Target sequence: MNHDQIKKALHDKGLTFTALAKASGKKYQTLTACSMRKVTSKPCALIIAAGLGMDVNEVFPDVEQYKSKSRKELTTGSLDKAKAALKKANLEVAVA

Starting antibody Fv, heavy and light variable domains: VH: QVQLKESGPDLVQPSQTLSLTCTVSGFSLTSYAVHWVRQPPGKGLEWVGTLYLRGKTHYNSALKSRLSISRDTSKNQVFLKLSSLETEDTAMYYCTRFFLGDDGPTAMEYWGQGTSVTVSS VL: DIQMTQTTSSLSASLGDRVTFSCRASQDIRKNLNWYQQKPDGTVKLLIFYSDALLSGVPSRFSGSGSGTDYSLTIANLEQEDFATYFCQQDDSLVYTFGSGTKLEIK

The predicted pose of the binder on its target:
């Protein structure tokens, strides 16, 4: 998905990059830069995918660094905190 | 094609005012913040000041009393004026641009080539 | 002002090595830490934004980590082009400050 598609898909779920930043504790600018492909950040990519209810590889099929299945697993603690915060803020978060 | 180019005098005398120009292309000064950064010979990088996309400025505390940063958006130019020059102001001077178009944090994605300034009698 | 400390002024390493650069802030900077590479010709390039976000076009052998006051940059599998000076810089405050830099030299 490109940045405009991600932004629209978040809006269709009643979410914004500002809401994701608040829920996850990530900087708004890092999330938007990740969506725009200006930076590579697997934690931010996972947060965006969680907001969309999609797998990170579905949202970011173009980023090889996100395709790890082995010992280079990203922290699930940050992702779980983001999901819990979105649920508490009365926002729907599909489990990826 | 984002580009920044510094220009100005290469030799100036103590007590004079340094005037540098950063000419930009490939973006609008109303859309991105621009920084001035300097590097004395053989030393590290020192942030000088920032001109934000809405025209507000923030300066290095050590230089604030002698420093003015301004712009001409129609000419795509950012200006640095540093008064009461000292030999310690001898440095390579760079202008740089933030990588996102907002008033948020200012990581410096694009850098000019730099212009060398020597402050000497 | 927030002081940024890079205690090591230079490192020596060989091609293929793994090196780690350290940077310490005088206060919690909440991961608002960027890394820059300066080549010997004076050209400067942003590598890492917000502690660990790798800029597009920067090789994946570069990585950043840290939180609070302690941050690091790691280069795995060193290549010839990686021999340069590395600076950390905080943007937690509107008064931005750089570390003094660590020069990576060929052994």
């Amino acid at each position: 998905m490109n940045h405009d598609q991600i932004k629209k898909a978040l809006h269709d779920k009643g979410l914004t990059f500002t809401a994701l930043a608040k829920a996850s504790g990530k900087k708004y600018q890092t999330l938007t830069a990740c969506s725009m492909r200006k930076v590579t950040s697997k934690p931010c990519a996972l947060i965006i995918a969680a907001g969309l209810g999609m797998d990170v590889n579905e949202v970011f099929p173009d980023v090889e660094q996100y395709k790890s299945k082995s010992r280079k697993e990203l922290t699930t603690g940050s992702l779980d905190k983001a999901k819990a915060a979105l649920k508490k803020a009365n926002l729907e978060v599909a489990v990826a | 094609q984002v580009q920044l180019k510094e220009s100005g005098p290469d030799l100036v005398q103590p007590s004079q005012t340094l005037s540098l120009t950063c000419t930009v292309s490939g973006f609008s000064l109303t859309s991105y913040a621009v920084h001035w950064v300097r590097q004395p010979p053989g030393k590290g990088l020192e942030w000088v000041g920032t001109l934000y996309l809405r025209g507000k400025t923030h300066y290095n505390s050590a230089l604030k009393s002698r420093l003015s940063i301004s712009r001409d958006t129609s000419k795509n130019q950012v200006f640095l004026k540093l008064s009461s020059l000292e030999t310690e102001d001898t440095a390579m001077y760079y202008c740089t641009r933030f990588f996102l178009g907002d008033d948020g944090p200012t990581a410096m994605e694009y850098w000019g080539q730099g212009t060398s300034v020597t402050v000497s009698s | 002002d927030i002081q940024m400390t890079q205690t090591t002024s230079s490192l020596s390493a060989s091609l293929g090595d793994r090196v780690t650069f350290s940077c310490r802030a005088s206060q919690d900077i909440r991961k608002n830490l960027n890394w820059y590479q300066q080549k010997p010709d004076g050209t400067v390039k942003l590598l890492i934004f917000y502690s660990d976000a790798l800029l597009s076009g920067v090789p994946s052998r570069f990585s950043g980590s840290g939180s609070g006051t302690d941050y690091s940059l790691t280069i795995a599998n060193l290549e010839q082009e990686d021999f340069a000076t590395y600076f950390c810089q905080q943007d937690d405050s509107l008064v931005y400050t750089f570390g003094s830099g660590t020069k990576l030299e060929i052994k």

The target is a Ner winged helix-turn-helix DNA-binding domain-containing protein from Gammaproteobacteria. The site runs from loop residues Lys26 and Lys27, through a helical stretch from Tyr28 to Met36, into a loop spanning Arg37 to Ser41. Binder residues carry the prefix H: or L: and are numbered sequentially along each chain; target residues have no prefix. All structures are modelled, and every effect comes from comparing predicted interfaces, with nothing measured.

At the start, CDR-H3 lays H:Phe99 and H:Leu100 against the helix and pairs H:Glu109 with Lys38. Light-chain framework residue L:Phe49 rests on Lys27, Gln29 and Thr30, while CDR-L2 runs alongside Lys38 to Thr40. Each round mutates the template, the best design so far.

Round 1 tests L:p.Arg30Lys, and its predicted effect on binding is null. Neither arginine nor lysine at this CDR-L1 position holds a steady contact with the target, and the positive charge is conserved, so there is little for the interface to register. The template is unchanged.

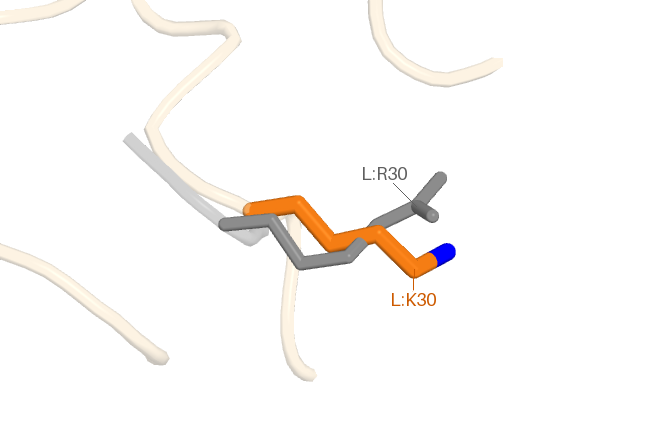
L:p.Arg30Lys, with no target residue near enough to draw; close-ups show the old side chain in gray, the new in orange and target residues in blue. Only one of the repeated predictions is pictured each time, with dashes for its possible hydrogen bonds; only those that persist from model to model count as bonds in the text.

When introduced together in round 2, H:p.Phe99Met, L:p.Arg30Lys and L:p.Leu55Ile improve predicted binding. In CDR-H3, H:Phe99 lay against Ala33 and Lys38, whereas the flexible methionine lies against Lys38 and Val39. In CDR-L2, L:Leu55 rested on Val39, and isoleucine only grazes Lys38 and Val39. Elsewhere, H:Thr106 reaches Gln29 and L:Phe49 reaches Val39. L:Lys30 still has no steady partner and was neutral alone, so the gain probably involves the other two mutations, which cannot be separated. All three enter the template.

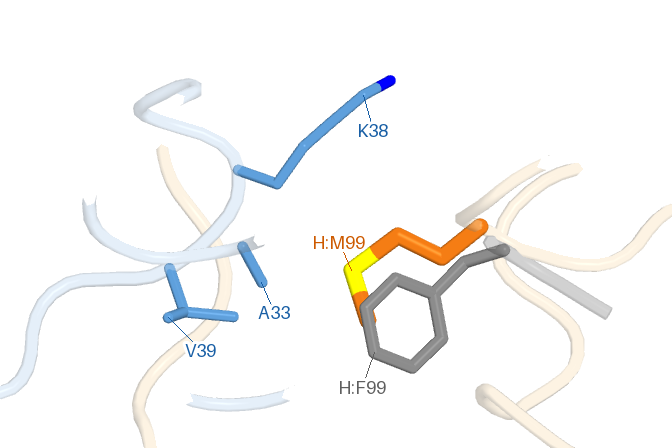
H:p.Phe99Met with target residues Ala33, Lys38 and Val39.

Round 3 turns to L:p.Leu54Pro. It is predicted to hurt binding badly, and the model cannot place the variant on the target with confidence. L:Leu54 in CDR-L2 touches Thr40 and shares a backbone-to-backbone hydrogen bond with it. Proline has no amide hydrogen and restricts the main chain, either of which could undo that pairing. Leucine stays.

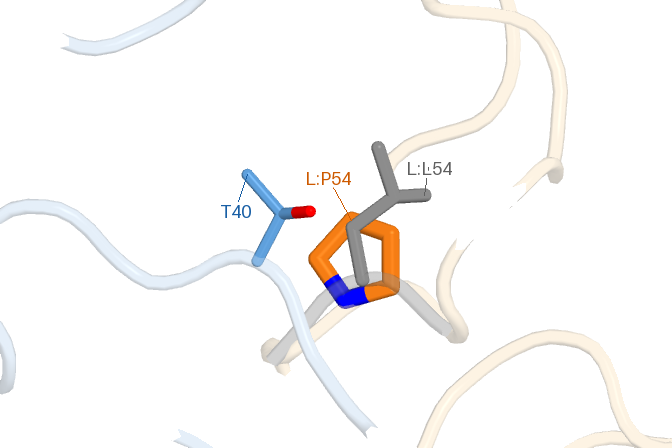
L:p.Leu54Pro beside target Thr40.

In round 4, L:p.Tyr50Lys may render the binder more potent than the template, according to the prediction. The CDR-L2 tyrosine lay against Lys27 and Thr30; lysine lies against Lys27 and Gln29. L:Lys30 gains a backbone hydrogen bond to Lys27, L:Phe49 reaches Ala33, and L:Ser56 bonds to the backbone of Lys38. L:Lys31 no longer sits near the like charge of Lys26. These changes appear to outweigh the loss of the L:Asn32 hydrogen bond to Lys27 and the H:Met99 contact with Val39. A slimmer side chain may let the light chain settle more closely, even on this positive surface. The mutation is carried forward.

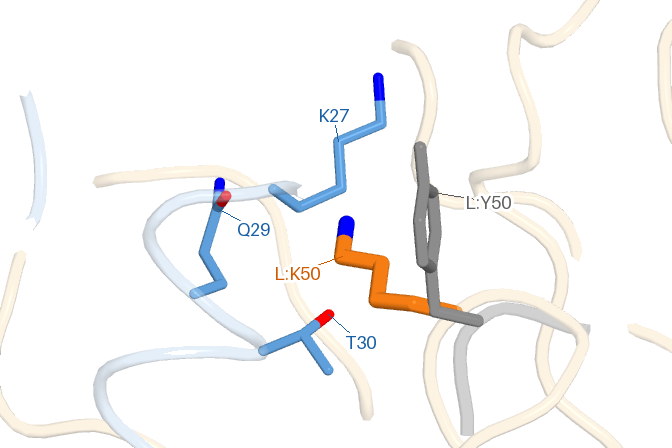
L:p.Tyr50Lys with target residues Lys27, Gln29 and Thr30.

In round 5, H:p.Gly104Lys appears beneficial to predicted binding. The CDR-H3 glycine only brushed Tyr28, and lysine does little more, brushing Tyr28 and Gln29. However, Gln29 gains hydrogen bonds from the H:Pro105 backbone and from L:Lys50. The benefit is therefore probably indirect: replacing a flexible glycine may favor a loop shape that suits Gln29. This variant becomes the template.

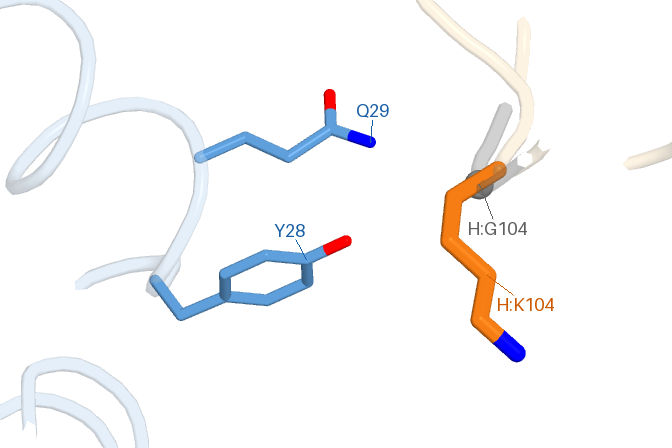
H:p.Gly104Lys with target residues Tyr28 and Gln29.

The round 6 variant, carrying H:p.Leu100Ile, L:p.Phe49Tyr and L:p.Leu54Phe, is predicted to be a far weaker binder than the template. No reliable docking emerges. In the template, H:Leu100 rests on Gln29, L:Leu54 pairs with the Thr40 backbone, and L:Phe49 spans Gln29, Thr30, Ala33 and Val39. An added hydroxyl might fit poorly in that partly nonpolar patch, but the altered branching at H:100 or the ring at L:54 could also be responsible. None is kept.

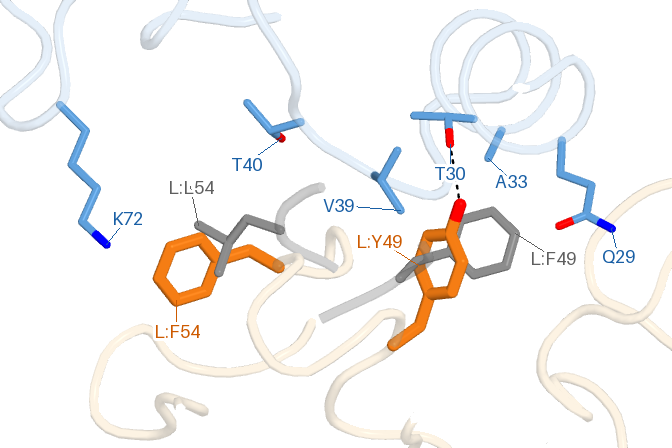
L:p.Phe49Tyr and L:p.Leu54Phe with target residues Gln29, Thr30, Ala33, Val39, Thr40 and Lys72.

For L:p.Leu54Ile, in round 7, the computed effect on binding is essentially nil. Isoleucine preserves the backbone hydrogen bond with Thr40, as expected for a contact made by the main chain. New contacts from H:Lys104 to Tyr28 and from L:Ser56 to Lys38 bring no clear advantage, so the template keeps leucine.

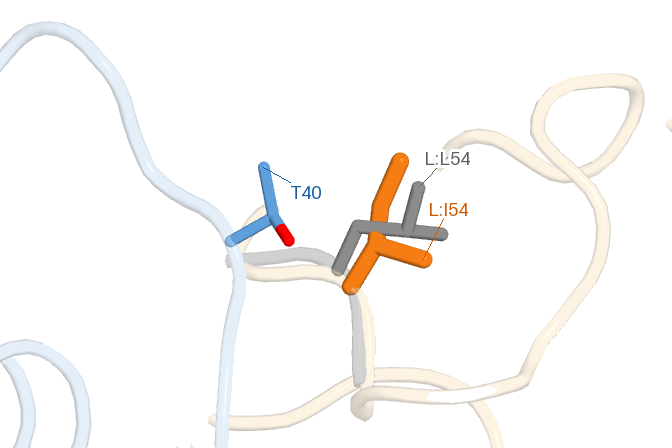
L:p.Leu54Ile beside target Thr40.

When combined in round 8, L:p.Lys31Glu, L:p.Ala53Thr and the reversion L:p.Ile55Leu severely impair predicted binding. Locally little changes: L:31 in CDR-L1 still grazes Lys27, L:53 in CDR-L2 still rests on Val39, and L:55 still skims Lys38 and Val39. Farther off, H:Met99 loses a backbone hydrogen bond to Lys38, and Gln29 loses its bonds to H:Pro105 and L:Lys50. A new H:Tyr110 bond to Lys38 does not compensate. The pattern suggests a shifted pose, with no single mutation identifiable as the cause. The template stands.

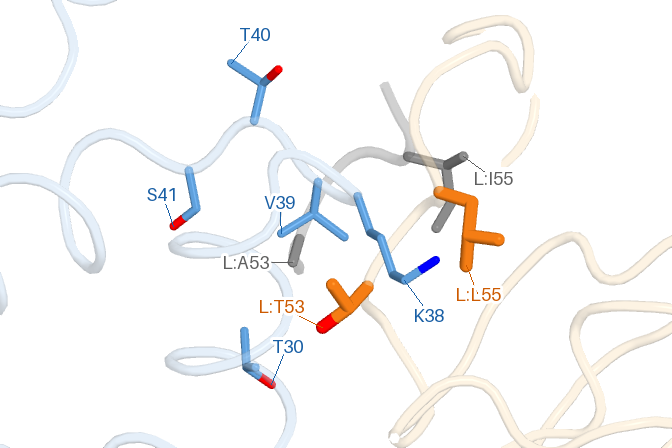
L:p.Ala53Thr and L:p.Ile55Leu with target residues Thr30, Lys38, Val39, Thr40 and Ser41.

Round 9 takes up H:p.Leu100Val, L:p.Asn32Tyr and L:p.Phe49Leu. Together they hurt predicted binding greatly, leaving the placement of the antibody uncertain. The mutations shorten the side chain resting on Gln29, enlarge the CDR-L1 residue against Lys27, and remove the ring bridging the helix and Val39. Any of these could spoil the fit, and the set is dropped.

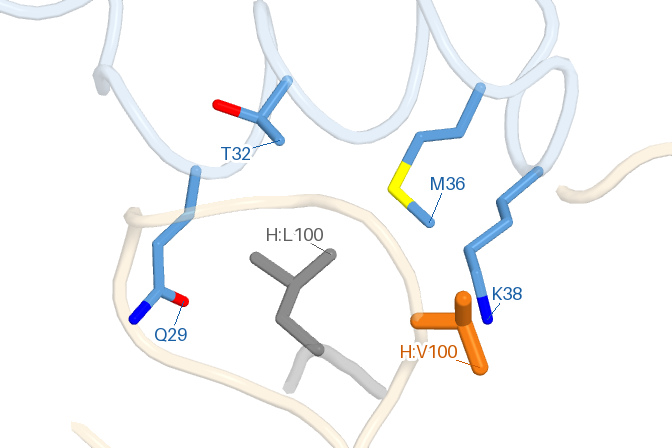
H:p.Leu100Val, overlaid on the template's pose, with target residues Gln29, Thr32, Met36 and Lys38.

In round 10, L:p.Ala53Ile may leave the binder far less potent, by the model's estimate. Alanine touched only Val39, while isoleucine reaches Thr30, Val39 and Ser41. H:Leu100 adds contacts with Met36 and Lys38, and H:Lys104 with Gln29. Yet CDR-H3 loses hydrogen bonds from H:Met99 to Lys38, H:Asp102 to Tyr28 and H:Pro105 to Gln29. The bulkier, branched side chain seems to act as a wedge, adding packing while displacing polar contacts across the interface. Alanine is retained.

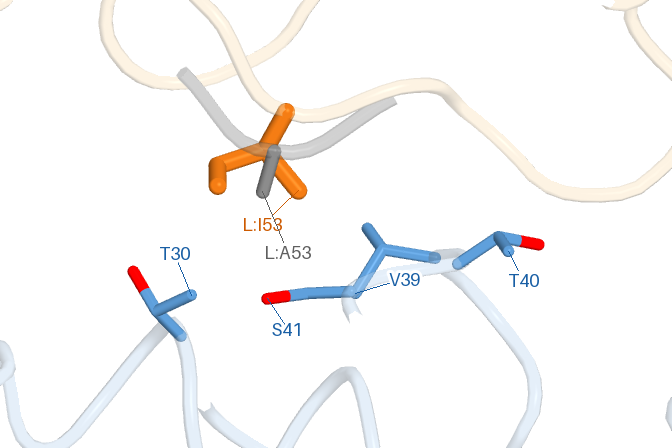
L:p.Ala53Ile with target residues Thr30, Val39, Thr40 and Ser41.

In round 11, the combination of H:p.Tyr32Arg, H:p.Lys104Tyr and L:p.Phe49Ile appears strongly detrimental to modelled binding. H:Tyr32 in CDR-H1 brushed Met36 and Lys38, and arginine finds no steady partner. H:Tyr104 sits more firmly on Tyr28 and Gln29 than lysine did, but L:Ile49 keeps only Val39 and gives up the helix. The H:Met99 bond to Lys38 and the L:Lys50 bond to Gln29 also disappear. Losing the ring's reach is a plausible cause, though it is not isolated. Nothing carries forward.

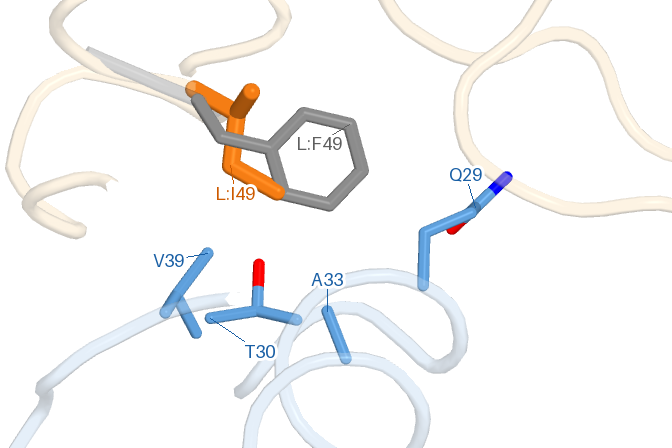
L:p.Phe49Ile with target residues Gln29, Thr30, Ala33 and Val39.

In round 12, the variant with H:p.Met99Asp, L:p.Phe49Leu and L:p.Ser56Asp is a much weaker predicted binder than the template. H:Asp99 forms a salt bridge with Lys38 but lacks methionine's backbone bond to it. L:Asp56 touches Lys38 and keeps the main-chain pairing, while losing serine's hydrogen bonds to the Arg37 and Lys38 backbone. L:Leu49, like isoleucine, holds only Val39. Gln29 loses its bonds to H:Pro105 and L:Lys50, and L:Lys31 again approaches Lys26. Complementary charge does not seem to cover these losses, and the template remains.

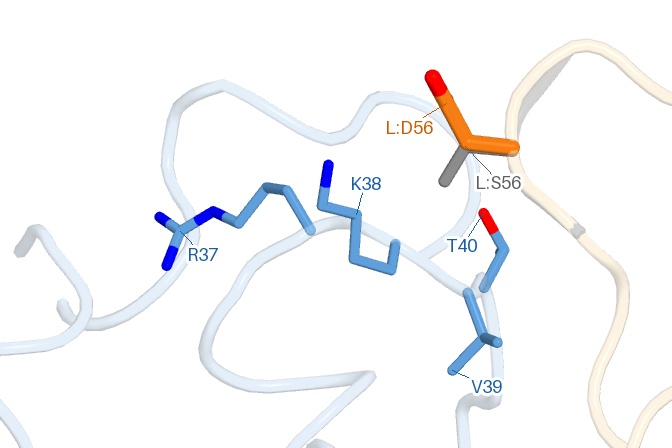
L:p.Ser56Asp with target residues Arg37, Lys38, Val39 and Thr40.

Round 13 combines H:p.Thr106Asn, L:p.Lys30Trp and L:p.Ile55Glu, and the computed effect on binding is highly unfavorable. The model settles on no dependable arrangement. In the template, H:Thr106 in CDR-H3 hydrogen-bonds to Gln29, the L:Lys30 backbone bonds to Lys27, and L:Ile55 lies at the edge of Lys38 and Val39. Altered hydrogen-bond geometry, a bulky indole and a charge beside Val39 are all possible causes. The set is discarded.

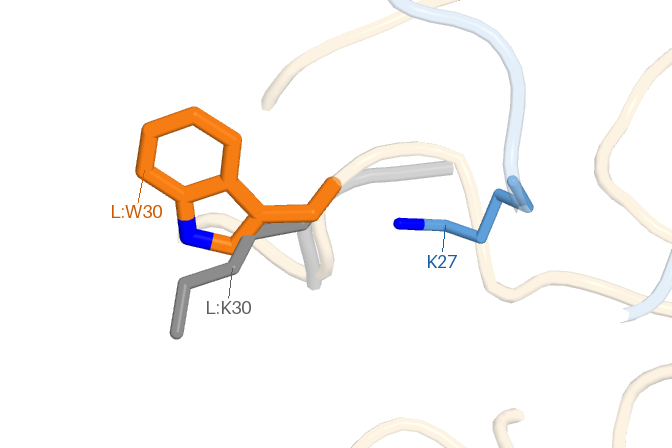
L:p.Lys30Trp, overlaid on the template's pose, beside target Lys27.

When introduced in round 14, H:p.Tyr32Gln, H:p.Asp102Thr and L:p.Phe49Trp sharply impair predicted binding. Here too the docking is unresolved. H:Tyr32 made only light contact, but H:Asp102 in CDR-H3 supplied a hydrogen bond to Tyr28 that threonine may not reproduce. Tryptophan may also be too large for the space between the helix and Val39. These explanations cannot be told apart, and the template holds.

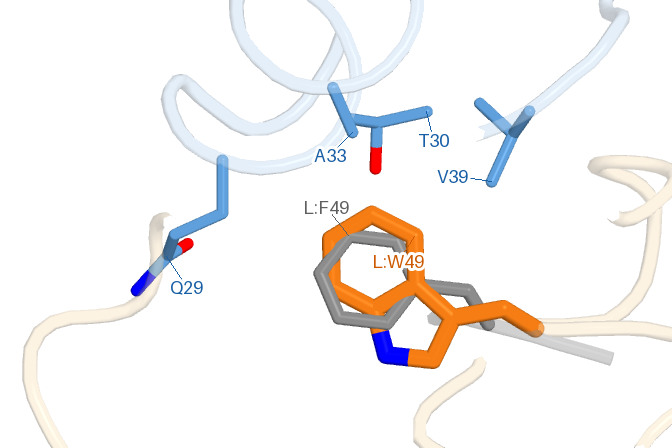
L:p.Phe49Trp with target residues Gln29, Thr30, Ala33 and Val39.

Round 15 looks at L:p.Leu54Asn. It leaves predicted binding about where it was. Polar asparagine keeps the backbone hydrogen bond with Thr40, just as leucine and isoleucine do. Taken with the proline result, this suggests that the position depends more on its main chain than on a hydrophobic side chain. Leucine stays in the template.

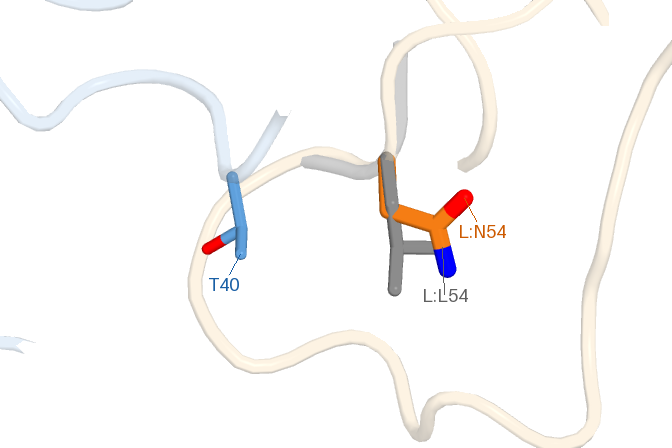
L:p.Leu54Asn beside target Thr40.

In round 16, H:p.Pro105Ser, L:p.Lys31Asp and L:p.Ala53Val together may make the binder less potent, as modelled. H:Ser105 only skims Gln29, without proline's backbone bond, perhaps because the loop is less constrained. L:Asp31 grazes Lys27 as lysine did and forms no salt bridge. L:Val53 reaches Thr30 as well as Val39, while L:Phe49 loses Thr30 and Ala33 and H:Met99 loses its bond to Lys38. This fits crowding at L:53, although the other mutations may contribute. None is adopted.

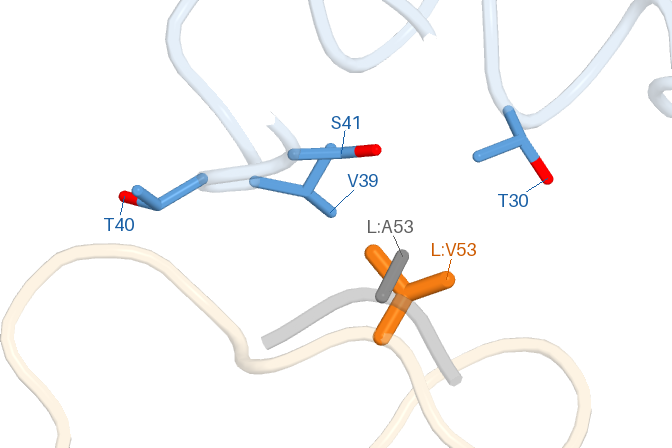
L:p.Ala53Val with target residues Thr30, Val39, Thr40 and Ser41.

In round 17, L:p.Asn32His appears detrimental to predicted binding. Histidine rests against Lys27 as asparagine did, but L:Lys50 loses its own contact with that residue. The larger ring may compete for the space beside Lys27, though the contacts explain this result only in part. Asparagine is retained.

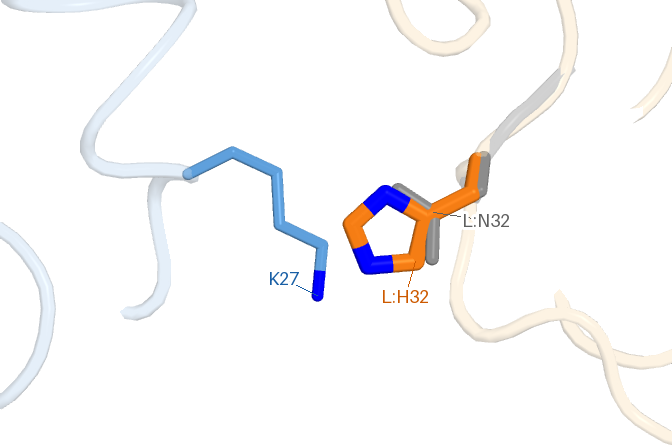
L:p.Asn32His beside target Lys27.

The best design is the round 5 template, carrying H:p.Phe99Met, H:p.Gly104Lys, L:p.Arg30Lys, L:p.Tyr50Lys and L:p.Leu55Ile. Its interface is modelled with confidence, and it is predicted to bind far better than the starting antibody.

Final sequences: VH: QVQLKESGPDLVQPSQTLSLTCTVSGFSLTSYAVHWVRQPPGKGLEWVGTLYLRGKTHYNSALKSRLSISRDTSKNQVFLKLSSLETEDTAMYYCTRFMLGDDKPTAMEYWGQGTSVTVSS VL: DIQMTQTTSSLSASLGDRVTFSCRASQDIKKNLNWYQQKPDGTVKLLIFKSDALISGVPSRFSGSGSGTDYSLTIANLEQEDFATYFCQQDDSLVYTFGSGTKLEIK

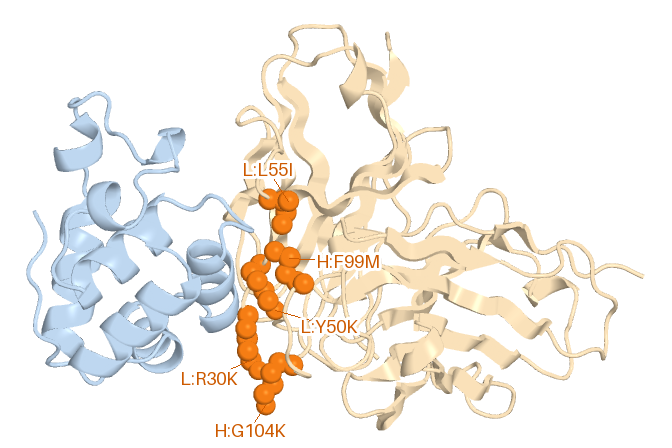
The whole final complex, with the target in pale blue, the binder in pale orange and side chains that differ from the start as orange spheres.

The predictions favor a binder that surrounds Gln29 with hydrogen bonds and follows the backbone of the Arg37 to Thr40 loop. Gln29 is held by the H:Pro105 backbone, H:Thr106 and the long, flexible L:Lys50, with H:Leu100 packed alongside. H:Asp102 bonds to neighboring Tyr28, and lysine is preferred to glycine at H:104, probably for loop shape. Lys27 is met by the L:Lys30 backbone and a compact asparagine at L:32. Lys38 takes a salt bridge from H:Glu109, despite the nearby positive H:Arg97, along with packing and a backbone bond from H:Met99. The small hydroxyl side chain of L:Ser56 bonds to the loop's backbone. L:54 pairs with Thr40 through its main chain and accepts leucine, isoleucine or asparagine.

Between helix and loop, the models favor phenylalanine at L:49 and a small alanine at L:53. Every replacement of L:Phe49 accompanies a large predicted loss, though always alongside other mutations. The clearest things to avoid are proline at L:54, a bulky branched residue at L:53 and histidine at L:32. Although the site is rich in lysine, no combination that adds an acidic residue is predicted to help, and extra packing is not favored when it costs the hydrogen bonds to Tyr28, Gln29 and Lys38.